# A minibinder against the UPF0125 protein UNDYM_2776

The target, UPF0125 protein UNDYM_2776 from Undibacterium: MVEQINMIVQVCYAGLDRTSLLDVQVPLYATVLQVIQQSGIVQAHPEIDVSVLKVGVFGKLKALDSQLHAGDRIEIYRPLVADPMEARRRRAKKQAET

The starting binder, 84 residues long: SWRKKLAKVAPNFSDDNQKKIAALLGKKNPTLEEVIDLMEELAIAANRVWINLIVKGKRDKKAFKKIDDLIESLEDIIIDFKAQ

The two are predicted to dock like this:
């Protein structure tokens, strides 16, 4: 009797200093949020803020509660920063880290 | 101006996105929402170039810098639009 069927999906993120591309084994019909939380990618990239995060699967934006299929790749996108003060702060921090 | 900055970055994008850029630039009085919506769509396109390089195992710092500069230009377009 089948107890649970799993699938492999990927999650990736390009951070300022480093990038991650992770394979994650999850149950069928796992959601975007479940995969992100199980992957460890948020721990590896503490700048990721799930509350304002935009994610896609092969270029199409997905809600965090969207279900995935085997072989899907979650793409975590950097947000646009359209506030002048915040944009200056972020760019100054980036320059210091190079 | 925001229009000049947008026209300058347009060649970096797909034909479909260039058509959307031209349509926005052709509007006499676009709304902030229209500008933000297109800039977010363009940012996703730029982010996907970055992600595709990672997937292919490329560690091209020059290409990453170009993409980062492009995203910053999109931010500046919104900022300039708000300031007009």
């Amino acid at each position: 009797m089948v107890e649970q069927i799993n699938m492999i999906v990927q999650v990736c993120y390009a951070g300022l200093d480093r990038t991650s591309l992770l394979d994650v084994q999850v149950p069928l019909y796992a959601t975007v949020l479940q995969v992100i939380q199980q992957s460890g990618i948020v721990q590896a990239h503490p700048e990721i803020d799930v509350s304002v995060l935009k994610v896609g699967v092969f270029g199409k934006l997905k809600a965090l509660d969207s279900q995935l299929h085997a072989g899907d790749r979650i793409e975590i996108y950097r947000p646009l920063v359209a506030d002048p003060m915040e944009a200056r702060r972020r760019r100054a921090k980036k320059q210091a880290e190079t | 101006s925001w229009r000049k900055k947008l026209a300058k970055v347009a060649p970096n994008f797909s034909d479909d996105n260039q058509k959307k850029i031209a349509a926005l630039l052709g509007k006499k009085n676009p709304t902030l929402e229209e500008v933000i919506d297109l800039m977010e769509e363009l940012a996703i396109a730029a982010n996907r170039v970055w992600i595709n390089l990672i997937v292919k195992g490329k560690r091209d710092k020059k290409a990453f810098k170009k993409i980062d500069d492009l995203i910053e230009s999109l931010e500046d377009i919104i900022i300039d639009f708000k300031a007009q």

The site combined a strand surface on the target (C12, A14, T19, R73, E75, Y77), a loop running from R78 to A82, and a helix bearing R90, R91 and K94. Binder helix 3 lay mainly across the strands, while helix 4 followed the loop and faced the basic helix. All structures and changes in binding described here were computed, not measured. Substitutions always refer to the binder, and the baseline is the best design up to that point.

1. V55I, E72I, I79T and K82A together weakened the modelled interaction. Isoleucine could not maintain the salt bridges from binder E72 to target R91 and K94, and neighbouring acidic residues lost their bridges too. Binder T79 touched target A87 instead of A82 and P84. The lost charge pairing was a plausible cause, though it was not isolated.

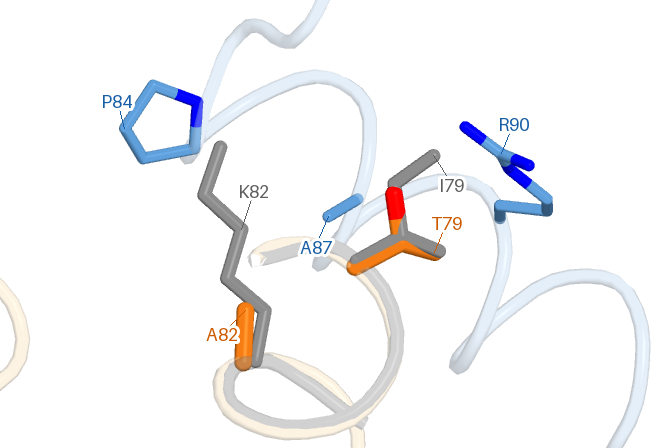
I79T and K82A near target P84, A87 and R90, with the old binder laid onto the new pose (old side chains gray, new ones orange, target residues blue). The close-ups each come from a single predicted structure, whose polar contacts are dashed; only those that persist from model to model count as bonds in the text.

2. E75S was predicted to be neutral. Serine gave up the salt bridge to target R91 and the contact with L80, but still hydrogen-bonded to the backbone of V81. This suggested that the charge was dispensable while that bond remained. The starting design stayed the baseline.

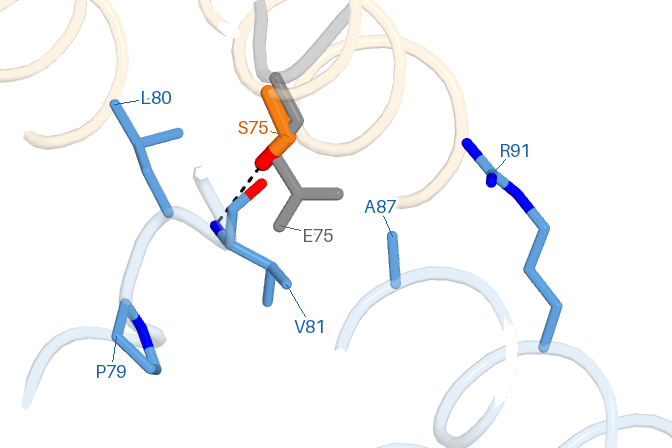
E75S with target L80, V81 and R91.

3. The combination of A43Y, N47W and E72D was predicted to be deleterious. Binder W47 reached target A14 but lost asparagine's hydrogen bond to the R78 backbone, a bond now made by binder Y43. The shorter D72 held target R91 but not K94. Binder R48, W50 and I54 also lost contacts, perhaps displaced by the added rings.

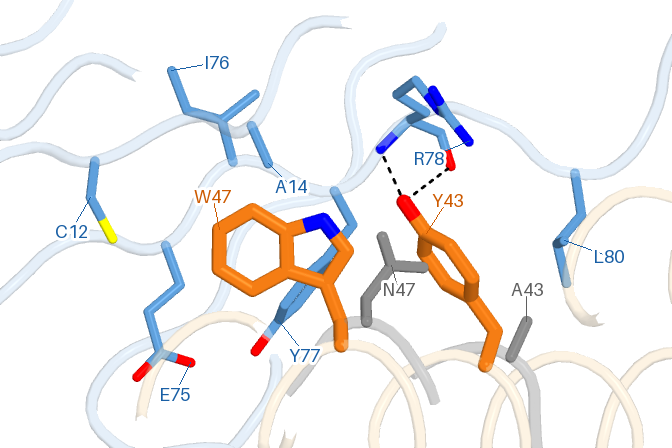
N47W and A43Y beside target A14, Y77, R78 and L80.

4. I54V left predicted binding essentially unchanged and was not kept. Valine stayed against target T19 and exchanged A14 for C12, so this patch appeared to accept either branched side chain.

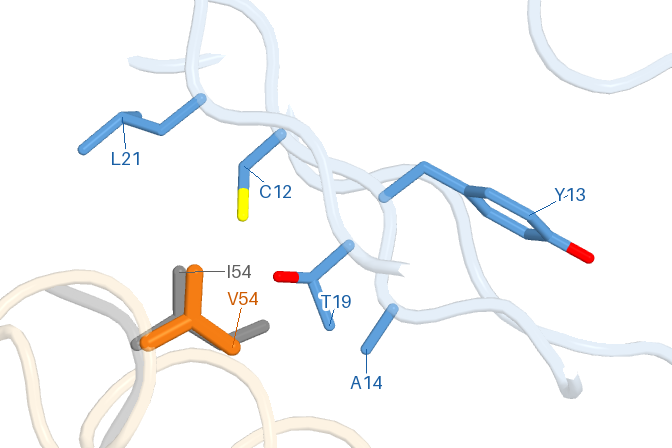
I54V among target C12, A14 and T19.

5. With V49E, I54V, R59E and D68Q, the modelled interaction became stronger. Binder Q68 replaced salt bridges to target R78 and K94 with a hydrogen bond to R78, and binder W50 left A14 and R78 to hydrogen-bond with T19. Neither new glutamate made a lasting contact. A more negative binder might suit this basic site, but the contacts did not explain the gain. All four substitutions entered the baseline.

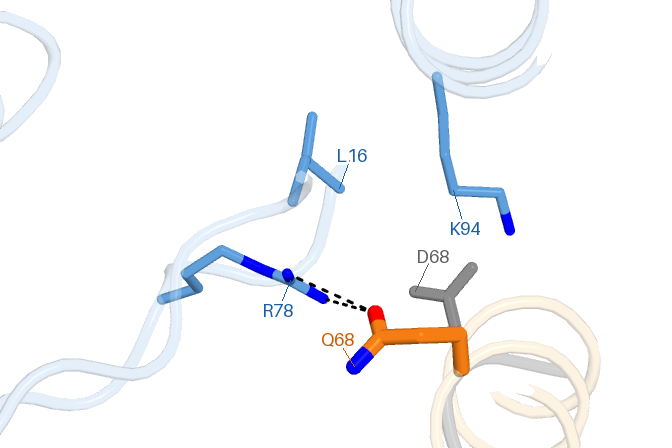
D68Q with target L16, R78 and K94.

6. A43F, V55Y and I78Y were predicted to diminish binding. Binder Y55 spread from target R73 to Q10, C12 and L21 and formed backbone hydrogen bonds, while binder F43 extended along R78 to L80. However, binder R48 lost its salt bridge to target E75, and binder Q68 its bond to R78. The larger rings may have gained surface at the expense of the existing fit.

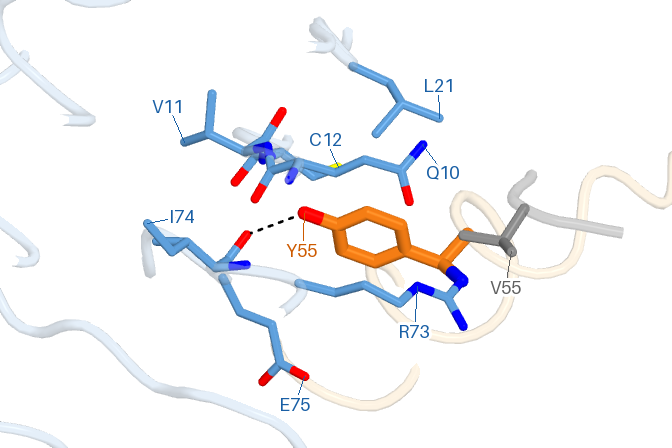
V55Y against target Q10, C12, L21, R73 and I74.

7. E72Q made no appreciable difference to predicted binding, and the baseline stood. Glutamine still lay against target R91, without the backbone hydrogen bond there or the salt bridge to K94. A long polar side chain seemed sufficient, even uncharged.

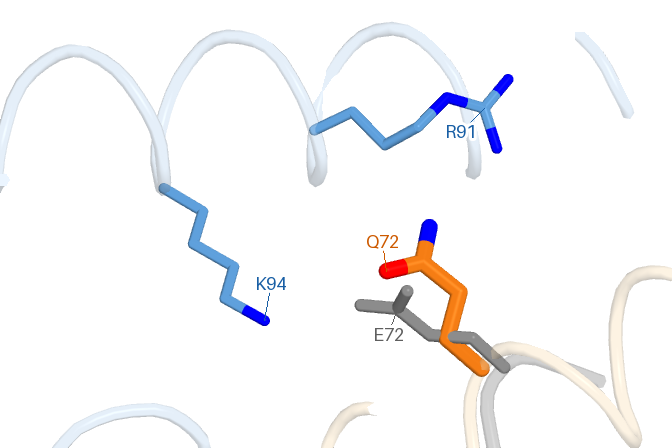
E72Q facing target R91 and K94.

8. N52D, V55A and I79V were neutral overall in the prediction and were not adopted. Binder D52 formed a salt bridge with target R73, from which the smaller A55 had largely withdrawn. Binder V79 preserved the nonpolar contact with target A82 and P84 and added D83 and A87. Gains and losses may have cancelled.

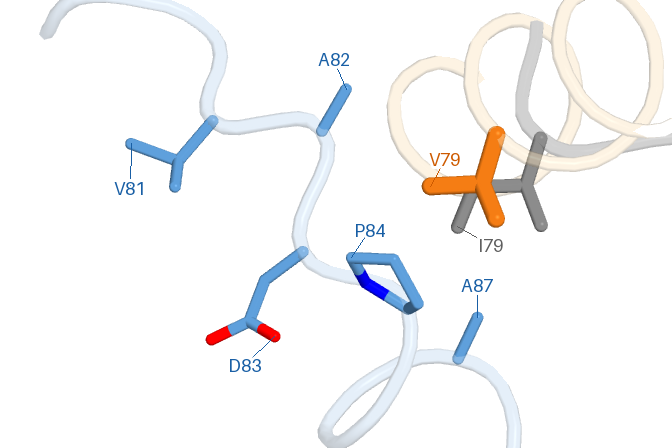
I79V beside target A82, D83, P84 and A87.

9. L32E, V54I and Q68D gave a weaker modelled interaction. The last two restored starting residues: I54 touched target C12 and L21 as well as T19, and D68 again paired with R78 and K94. Binder W50 lost its bond to target T19, and position 32 made no stable contact before or after. The contacts offered no clear explanation.

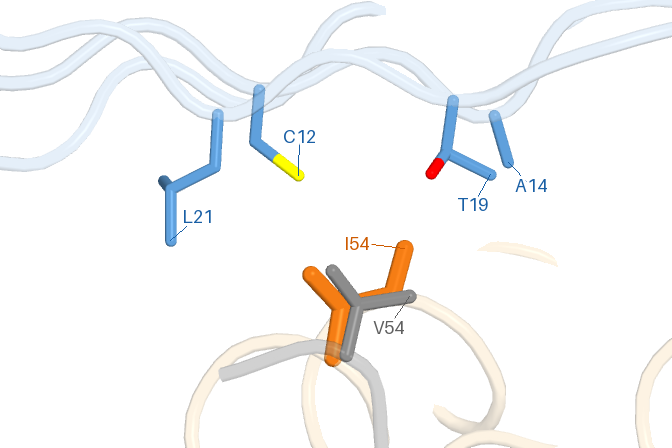
V54I among target C12, T19 and L21.

10. E75M was predicted to be deleterious. Methionine touched target L80 but lost the V81 backbone hydrogen bond and the R91 salt bridge, and binder E72 and I79 lost contacts too. Since serine had kept the hydrogen bond without the bridge at no evident cost, that bond was probably the more important loss.

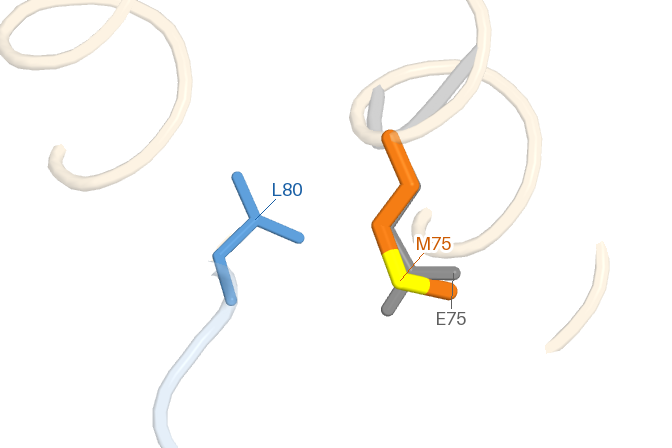
E75M beside target L80, with the old binder laid onto the new pose.

11. W50K, N52S and Q68D were predicted to boost binding. Binder K50 lay against target A14 and hydrogen-bonded to the G15 backbone, despite the nearby positive charge of R78. Binder D68 paired with that arginine, possibly easing the repulsion, and touched L16. Binder N47 also engaged target Y77 and the R78 backbone, while S52 made no lasting contact. The three were carried forward together; Q68D had also appeared in design 9, so it was no guarantee of improvement.

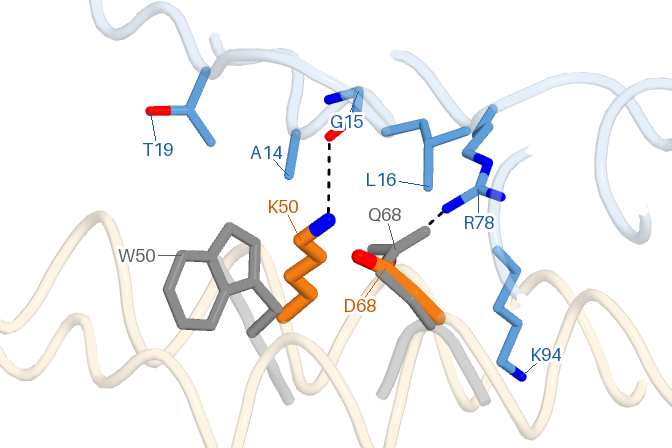
W50K and Q68D near target A14, G15, L16 and R78.

12. The modelled interaction became much weaker with M39R, K50I and D76S. Binder I50 retained target A14 but could not hydrogen-bond to G15, and S76 gave up the salt bridge to R91. Binder R39 bonded to the target V81 backbone, while binder E75 and I78 lost packing along that loop. Any of these changes could have contributed.

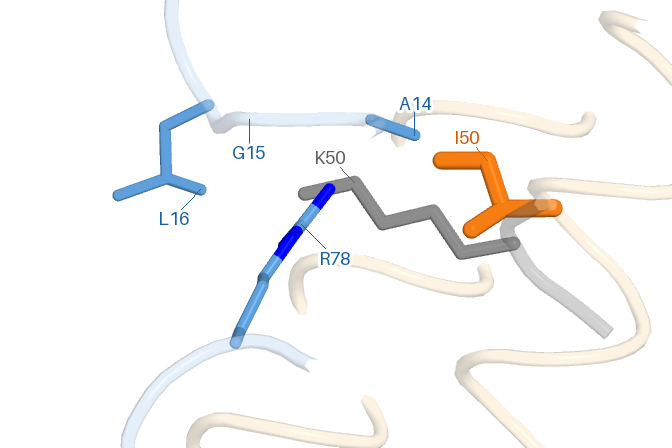
K50I near target A14, G15 and R78.

13. A43Y, I51M and E75V were predicted to be strongly deleterious. Binder M51 kept isoleucine's partners on the target strands and added I76. V75 lost the hydrogen bond to target V81 and the salt bridge, by then made with R90. As in design 3, binder Y43 bonded to the target R78 backbone while position 47 ceased to. Disruption at both backbone sites was a likely explanation.

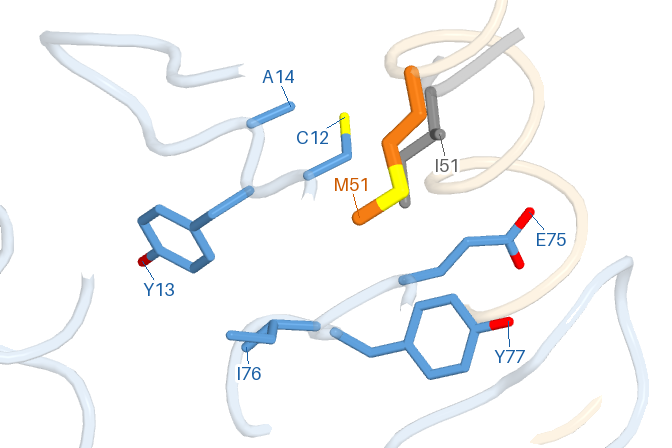
I51M against target C12, E75, I76 and Y77.

14. Predicted binding diminished with I44M, E59F, F64M and I78T. Binder M44 kept target L61 and Y77 and reached K54, T78 stayed on A82, and F59 only grazed T19. Binder M64 lost phenylalanine's contact with target T19, and the salt bridges from binder R48 and E75 disappeared. No single substitution could be blamed.

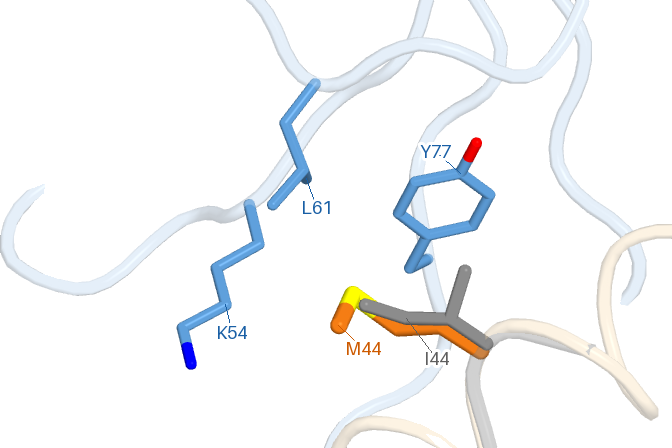
I44M with target K54, L61 and Y77.

15. A43G was predicted to be beneficial and joined the baseline. Removing the methyl group nearly abolished this position's contact with target L80, which binder L74 now engaged. Although glycine usually destabilizes a helix, here it may have made room for the leucine to settle between helices 3 and 4. This was consistent with the poorer designs carrying rings at position 43.

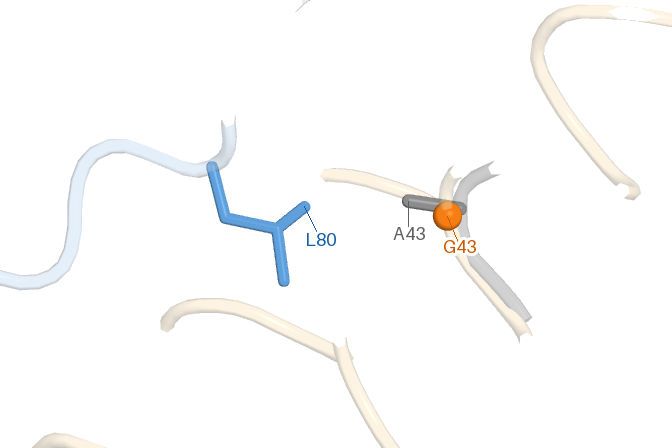
A43G beside target L80.

16. E40H, R48I, E72D and E75H weakened the modelled interaction. Binder I48 kept target G59 and Y77 but lost the salt bridge to target E75. Binder H75 lost the bond to V81, and D72 paired with R90 instead of R91 and K94. A new contact between binder H40 and target L80 apparently did not compensate.

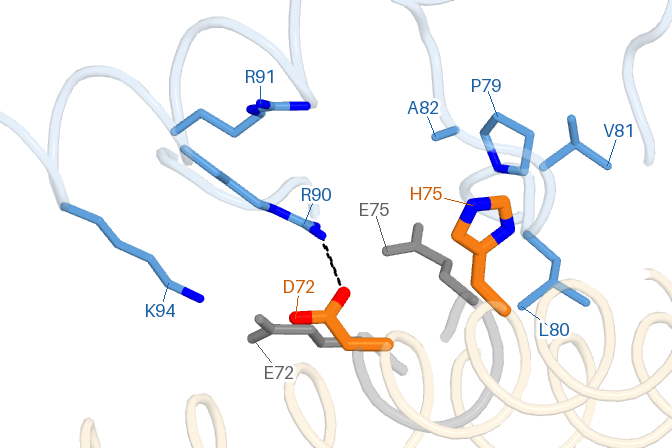
E75H and E72D near target L80, V81, R90, R91 and K94.

17. I44L, I71V, D76G and I79E were predicted to diminish binding sharply. Binder L44 kept target L61 and Y77, and V71 remained peripheral. G76 lost the salt bridge to target R91, while the charged E79 left the nonpolar A82 and P84. These two changes in helix 4 were the likelier causes.

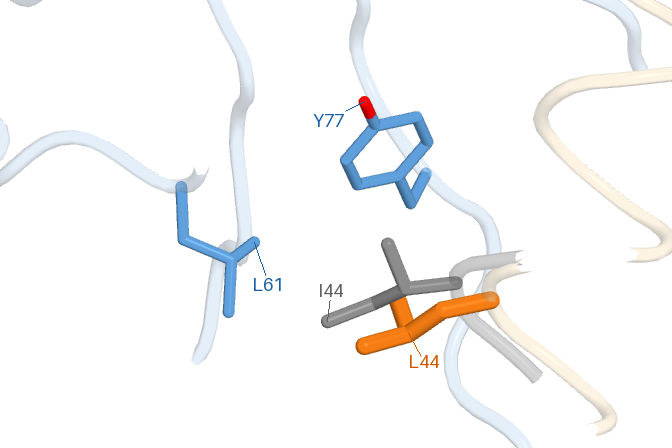
I44L against target L61 and Y77.

18. K50L, V54A, E75V and I79P produced a far weaker modelled interaction and a shifted pose. Binder L50 and V75 could not hydrogen-bond to target G15 and V81, and A54 lost C12. P79 left target A82 and P84, and may also have distorted helix 4.

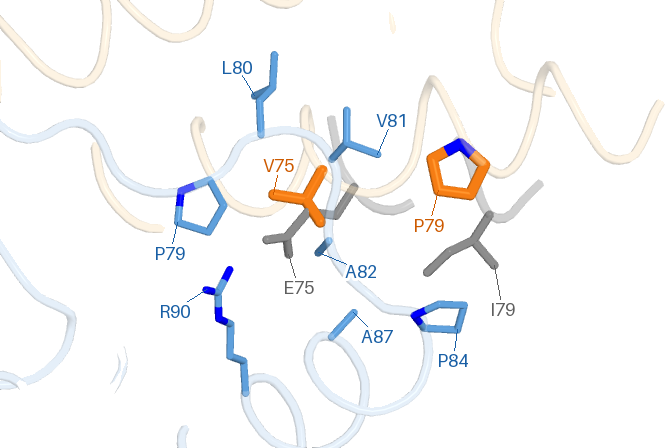
E75V and I79P along target L80, V81, A82 and P84.

19. N47D, K50Y, D68E and E72D were predicted to be strongly deleterious. Binder D47 added a salt bridge to target R78, E68 one to K94, and D72 one to R90. Yet binder Y50 lost the bond to target G15, and binder V54, F64 and D69 lost contacts. The new charge pairs evidently did not offset the costs, and every replacement of K50 had now accompanied a large predicted loss.

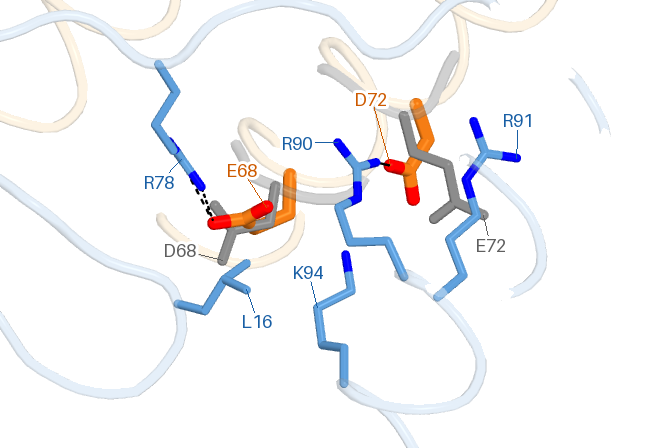
E72D and D68E near target R78, R90, R91 and K94.

Design 15 was the best overall, with a confidently modelled interface and predicted binding much stronger than at the start. It carried A43G, V49E, W50K, N52S, I54V and R59E, with position 68 back at aspartate.

Its sequence: SWRKKLAKVAPNFSDDNQKKIAALLGKKNPTLEEVIDLMEELGIAANREKISLVVKGKEDKKAFKKIDDLIESLEDIIIDFKAQ

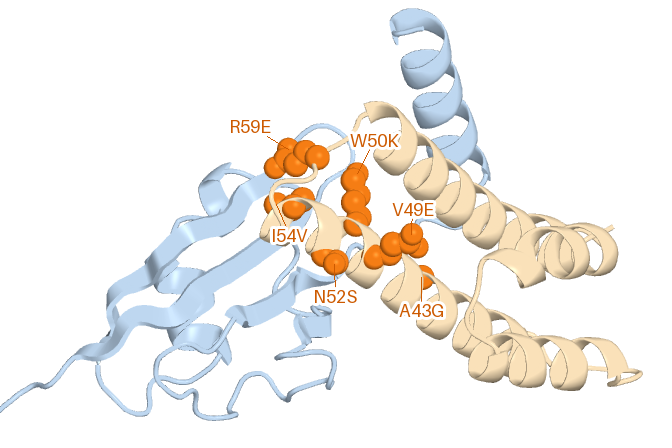
The final complex, with the target pale blue, the binder pale orange and side chains that differ from the start as orange spheres.

The predictions favored a binder that hydrogen-bonded to the target's exposed backbone: K50 to target G15, N47 to target R78, and glutamate at 75 (or serine, in the starting design) to target V81. Aliphatic side chains at binder 44, 51 and 54 covered the strand surface, where binder R48 paired with target E75. Those at binder 74, 78 and 79 covered target L80, A82 and P84, with glycine preferred at 43. Binder D68, D69, E72 and D76 complemented target R78, R91 and K94, although glutamine was tolerated at 72.

The predictions disfavored rings at binder 43, nonpolar replacements at 50 or 75, removal of D76, and polar residues or proline at 79. Of these, only methionine at 75 was tested alone, so the rest remained inferences from combinations. Added contacts or salt bridges did not by themselves signal better predicted binding.